Interviewer: The target is mouse cathepsin F: APPEWDWRKKGAVTEVKNQGMCGSCWAFSVTGNVEGQWFLNRGTLLSLSEQELLDCDKVDKACLGGLPSNAYAAIKNLGGLETEDDYGYQGHVQTCNFSAQMAKVYINDSVELSRNENKIAAWLAQKGPISVAINAFGMQFYRHGIAHPFRPLCSPWFIDHAVLLVGYGNRSNIPYWAIKNSWGSDWGEEGYYYLYRGSGACGVNTMASSAVVN

The starting minibinder is: SSEEEDKKLLKEILILIQKAMREKRDWVLKGKATPAEVLKSLKTVYDLAKAGKYAEALDHLKKFIAKVE

Designer: Every structure and outcome here is computed, with nothing measured at the bench.

Interviewer: The first round swaps binder Lys24 to Leu, Leu42 to Ser and Ala49 to Ile. True or false: this variant binds less tightly than the start.

Designer: True, it is predicted to bind far less tightly. Originally, Lys24 hydrogen-bonds to target Gln140, Leu42 rests against target Phe137 and Phe141, and Ala49 grazes target Phe150 and Leu153. The variant cannot be placed reliably. A small, polar serine probably covers those rings poorly, though any of the swaps could contribute.

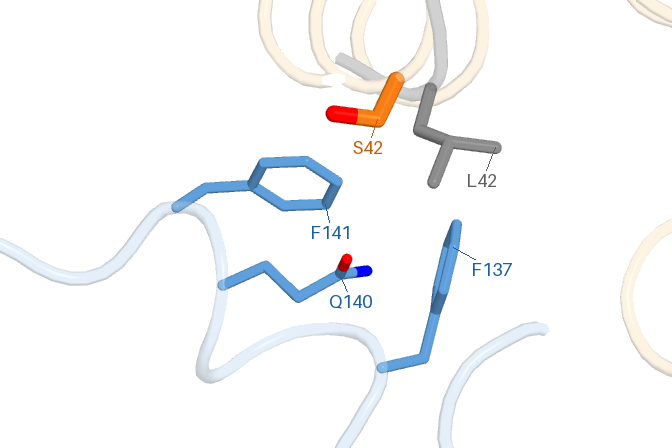
Leu42 to Ser, overlaid on the earlier pose, with the old side chain gray, the new one orange, and target Phe137, Gln140 and Phe141 blue. Here and below, any dashes link polar atoms that lie close in one sampled model; the text goes by what most predictions agree on, which may be fewer bonds.

Interviewer: How do Leu14 to Asp and Lys24 to Leu alter the way the starting binder recognises the target?

Designer: Predicted recognition worsens sharply, and no dependable pose emerges. Leu14, on the first helix, lies against target Phe158. Aspartate would put a charge beside that greasy ring, while leucine at 24 cannot keep the side-chain bond to target Gln140.

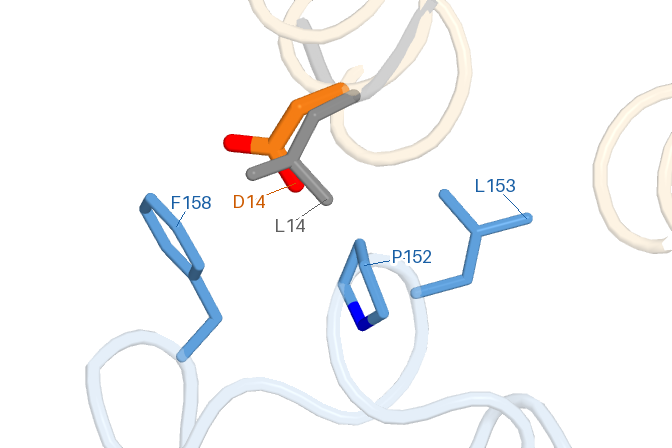
Leu14 to Asp, overlaid on the earlier pose, with target Pro152, Leu153 and Phe158.

Interviewer: Would Leu14 to Glu and Lys43 to Trp hurt how the binder sticks?

Designer: Yes, they're predicted to hurt badly. Position 14 again gains a charge, and a bulky ring replaces the second-helix lysine touching target Phe141. The docking is too uncertain to show which matters more.

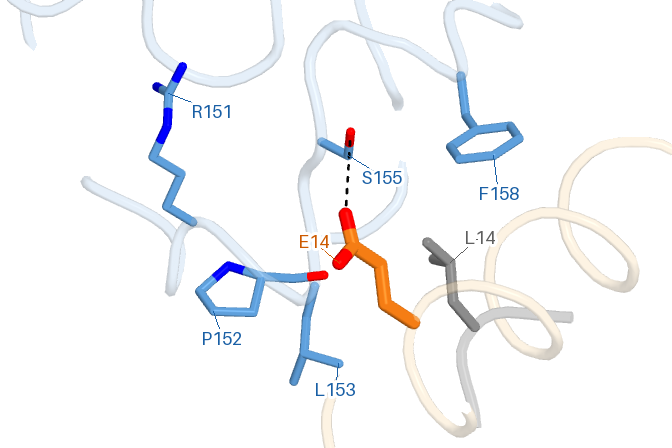
Leu14 to Glu, with target Arg151, Pro152, Leu153, Ser155 and Phe158.

Interviewer: With Leu14 to Val, Leu39 to Lys and Lys50 to Glu, is binding tightened or loosened?

Designer: Tightened, according to the prediction, so this becomes the current lead. Val14 keeps a nonpolar contact with target Phe158, and Glu50 touches target Phe150 as lysine did. On the second helix, Leu39 lay against target Gln140 and Phe141; Lys39 keeps the ring contact and hydrogen-bonds to the Gln140 backbone. That bond may help, although binder Met21 leaves Gln140 and no swap is isolated.

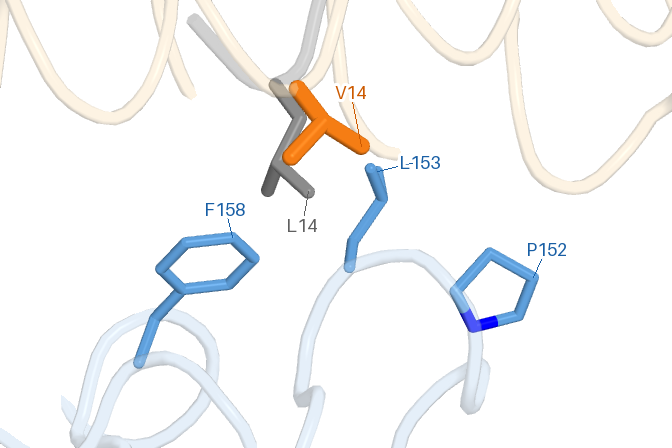
Leu14 to Val, with target Pro152, Leu153 and Phe158.

Interviewer: Describe the change in predicted affinity from Ile17 to Ala and Leu42 to Tyr.

Designer: Predicted affinity falls steeply, leaving no trustworthy pose. Ile17 reaches from the first helix to target Phe137 and Leu153, so alanine probably leaves a gap. Tyrosine meanwhile brings bulk and a polar hydroxyl to the same hydrophobic patch.

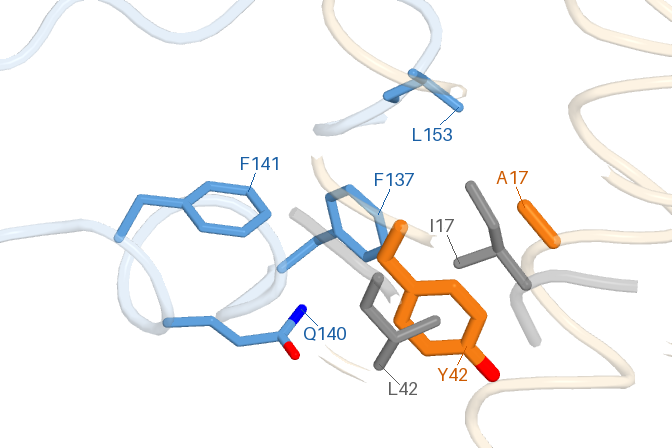
Leu42 to Tyr and Ile17 to Ala, with target Phe137, Gln140, Phe141 and Leu153.

Interviewer: True or false: with Arg25 to Gly and Leu42 to Tyr, the variant binds less tightly than the current lead.

Designer: True, by a wide predicted margin. Tyr42 still meets target Phe137 and Phe141, but Gly25 loses arginine's hydrogen bond to the backbone of target Met21, and binder Val14 leaves target Phe158. Glycine may also destabilise the first helix, so tyrosine's share is unclear.

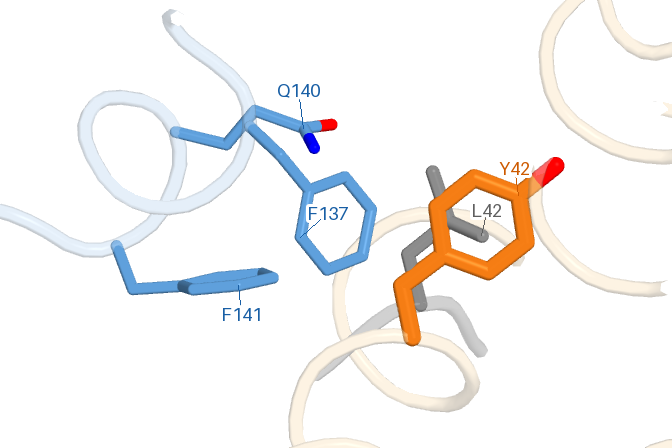
Leu42 to Tyr, with target Phe137, Gln140 and Phe141.

Interviewer: How do Gln18 to Tyr and Glu50 to Met alter recognition?

Designer: Modelled recognition worsens. Tyr18, on the first helix, keeps glutamine's contact with target Phe158 and adds hydrogen bonds to target Asn135 and the Leu153 backbone. Met50 still touches target Phe150. These contacts don't explain the decline.

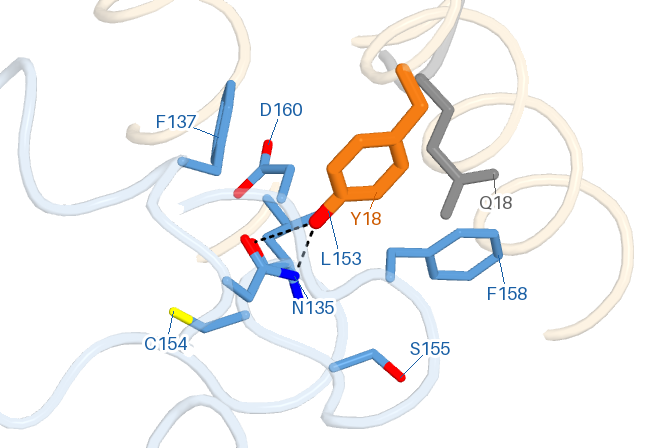
Gln18 to Tyr, with target residues including Asn135, Leu153 and Phe158.

Interviewer: Would Ile17 to Val and Gln18 to Glu hurt the binder's hold?

Designer: No, they're predicted to help, and both join the current lead. Val17 retains target Phe137 and Leu153, and Glu18 stays against target Phe158. That ring gains binder Met21 and Arg22 as partners while losing Val14. Perhaps the slightly smaller valine lets the helix settle differently, or glutamate steadies Arg22 one turn away.

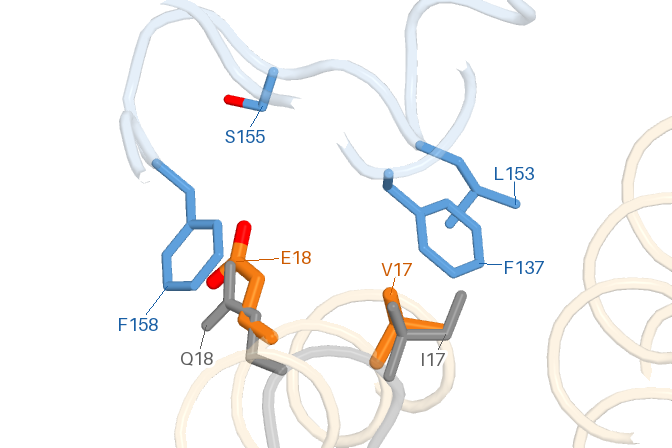
Ile17 to Val and Gln18 to Glu, with target Phe137, Leu153, Ser155 and Phe158.

Interviewer: Do Arg25 to Lys, Leu42 to Tyr and Ala49 to Leu tighten or loosen binding?

Designer: They're expected to loosen it greatly, and no convincing complex appears. Lysine may miss arginine's bond to the target Met21 backbone, and leucine may crowd target Phe150 and Leu153, which alanine only brushes. Tyr42 again accompanies a loss, though never on its own.

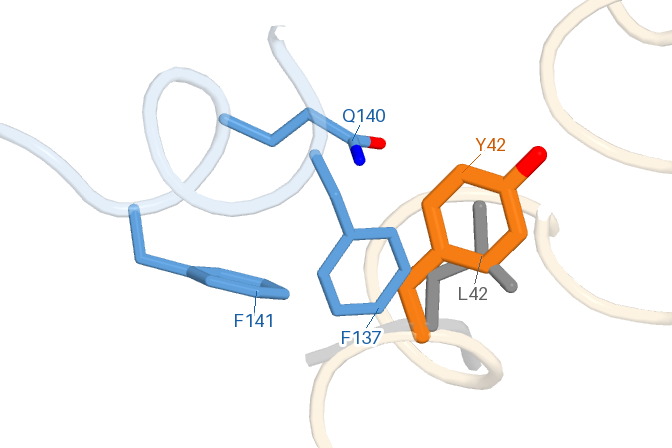
Leu42 to Tyr, beside target Phe137, Gln140 and Phe141.

Interviewer: Describe what Lys8 to Arg and Leu42 to Phe do to predicted affinity.

Designer: Predicted affinity rises, and both swaps carry forward. Neither residue at position 8 makes a lasting target contact, so Phe42 is the likelier cause, though unproven. It keeps leucine's contacts with target Phe137 and Phe141 and adds Gln140. A broad ring without tyrosine's hydroxyl plausibly suits this aromatic surface.

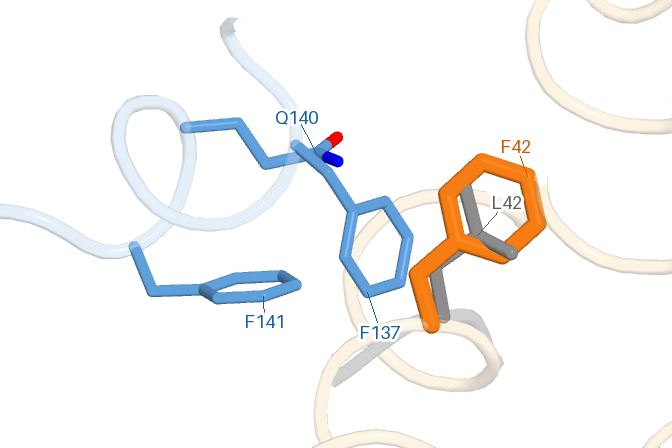
Leu42 to Phe, with target Phe137, Gln140 and Phe141.

Interviewer: True or false: Glu18 to Asp with Phe42 to Leu binds less tightly than the current lead.

Designer: True, predicted binding is much weaker. Leu42 gives up target Gln140, while the shorter Asp18 still touches target Phe158. Other contacts shift: binder Val17 loses target Leu153, binder Val14 trades target Pro152 for Phe158, and binder Met21 trades Phe158 for Gln140. Shrinking both side chains seems to change how the helices sit.

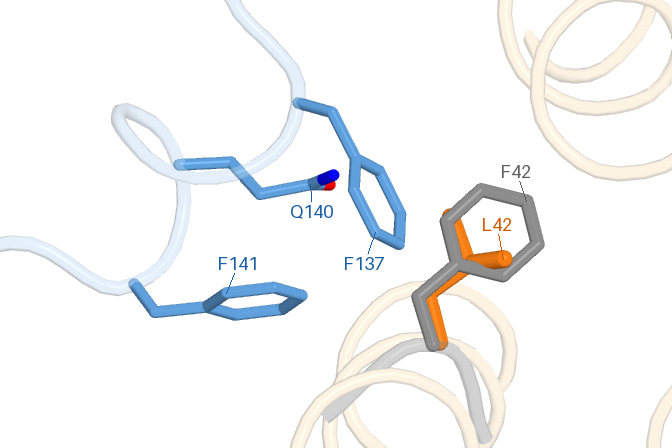
Phe42 to Leu, with target Phe137, Gln140 and Phe141.

Interviewer: How does recognition change with Glu18 to Gln, Arg22 to Lys and Pro35 to Arg?

Designer: It worsens greatly in the prediction. Gln18 stays on target Phe158, but Lys22 loses arginine's contact with that ring, and binder Met21 also lets go. Position 35, on the second helix, has no persistent target contact either way. Uncovering Phe158 is a plausible cause.

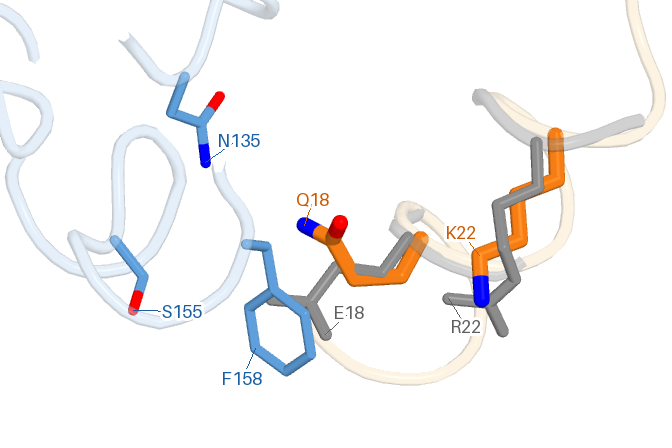
Glu18 to Gln and Arg22 to Lys, with target Asn135, Ser155 and Phe158.

Interviewer: Would Lys24 to Asn and Phe42 to Val hurt how it sticks?

Designer: Yes, they're predicted to hurt severely, with no reliable placement. By this round Lys24 only skims target Gln140, so suspicion falls on valine, probably too short to span target Phe137, Gln140 and Phe141 as phenylalanine does.

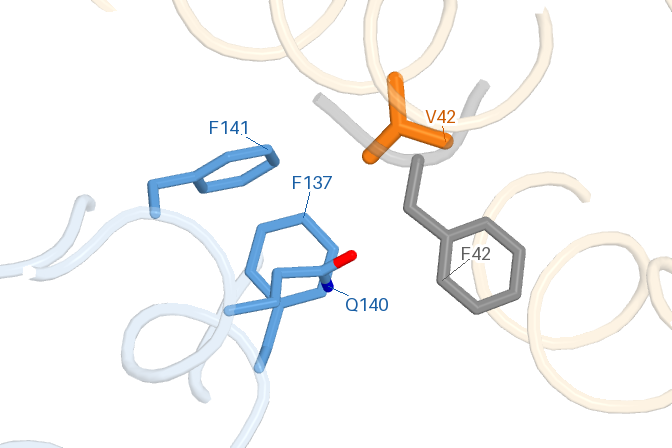
Phe42 to Val, with target Phe137, Gln140 and Phe141.

Interviewer: With Leu10 to Ile and Glu18 to Asp, is binding tightened or loosened?

Designer: Much loosened, as modelled. These first-helix positions keep their target partners, Pro152 and Phe158 respectively. However, binder Met21 and Arg22 leave Phe158 as Val14 returns to it, and binder Val17 loses target Leu153. This echoes the earlier Asp18 round, hinting that the charge at 18 needs glutamate's length, although isoleucine may contribute.

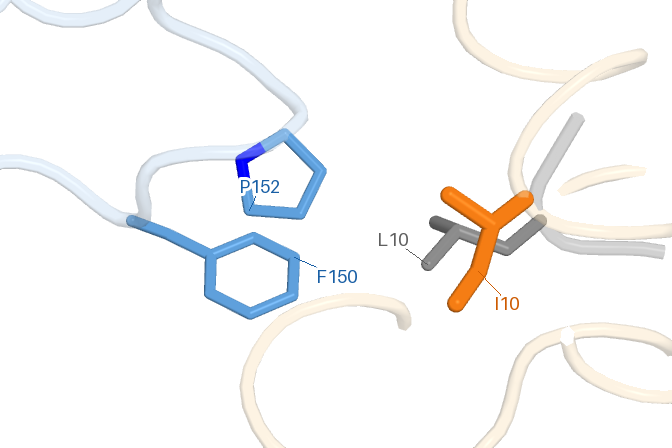
Leu10 to Ile, with target Phe150 and Pro152.

Interviewer: Describe the change in predicted affinity from Glu18 to Tyr, Arg25 to Ile and Lys43 to Val.

Designer: Predicted affinity drops sharply. Tyr18 keeps target Phe158 and adds hydrogen bonds to target Asn135 and the Leu153 and Cys154 backbones, while Val43 retains target Phe141. But Ile25 loses the bond to target Met21, binder Met21 and Arg22 leave Phe158, and binder Lys39 leaves Phe141. Those losses may outweigh the new bonds.

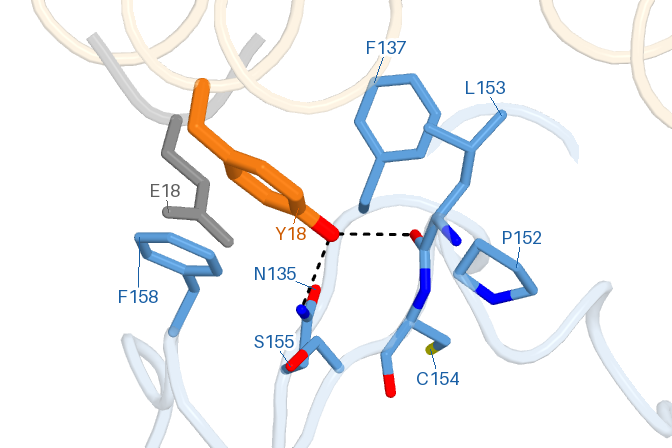
Glu18 to Tyr, with target residues including Asn135, Leu153, Cys154 and Phe158.

Interviewer: Which design comes out best overall?

Designer: The one carrying Lys8 to Arg, Leu14 to Val, Ile17 to Val, Gln18 to Glu, Leu39 to Lys, Leu42 to Phe and Lys50 to Glu. It has a confidently modelled interface and is predicted to bind far better than the start.

Its sequence is: SSEEEDKRLLKEIVILVEKAMREKRDWVLKGKATPAEVKKSFKTVYDLAEAGKYAEALDHLKKFIAKVE

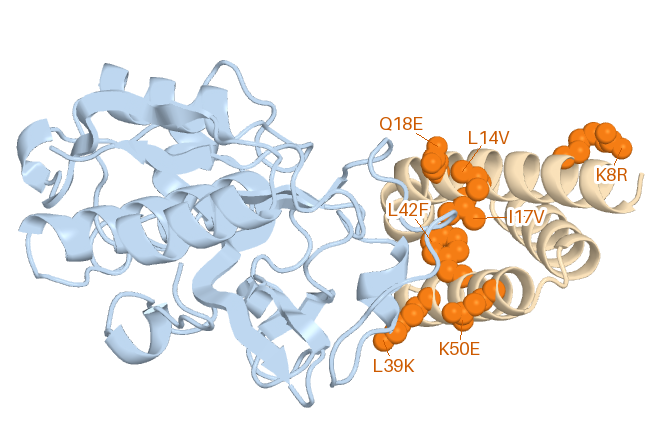
The final complex, with the target pale blue, the binder pale orange and side chains that differ from the start as orange spheres.

Interviewer: What does this target want from a binder?

Designer: The predictions favor close coverage of its hydrophobic surface. On the binder's second helix, that means aromatic Phe42 and Tyr46 against target Phe137 and Phe141, with Tyr46 also hydrogen-bonding to the target Phe150 backbone. Long, charged side chains fit alongside: Lys39 and Lys43 on target Phe141, and Glu50 on target Phe150.

On the first helix, they favor nonpolar Leu10 and Val14 at target Pro152, and Val17 at target Phe137 and Leu153. The longer binder residues Glu18, Met21 and Arg22 gather around target Phe158, while Arg25 bonds to the target Met21 backbone.

Because swaps always come in groups, the warnings are tentative. The predictions disfavor designs with acids at 14, alanine at 17, aspartate or tyrosine at 18, replacements for Arg22 or Arg25, and small residues or tyrosine at 42. Extra hydrogen bonds do not guarantee a better design, especially when existing contacts with the target's rings are lost.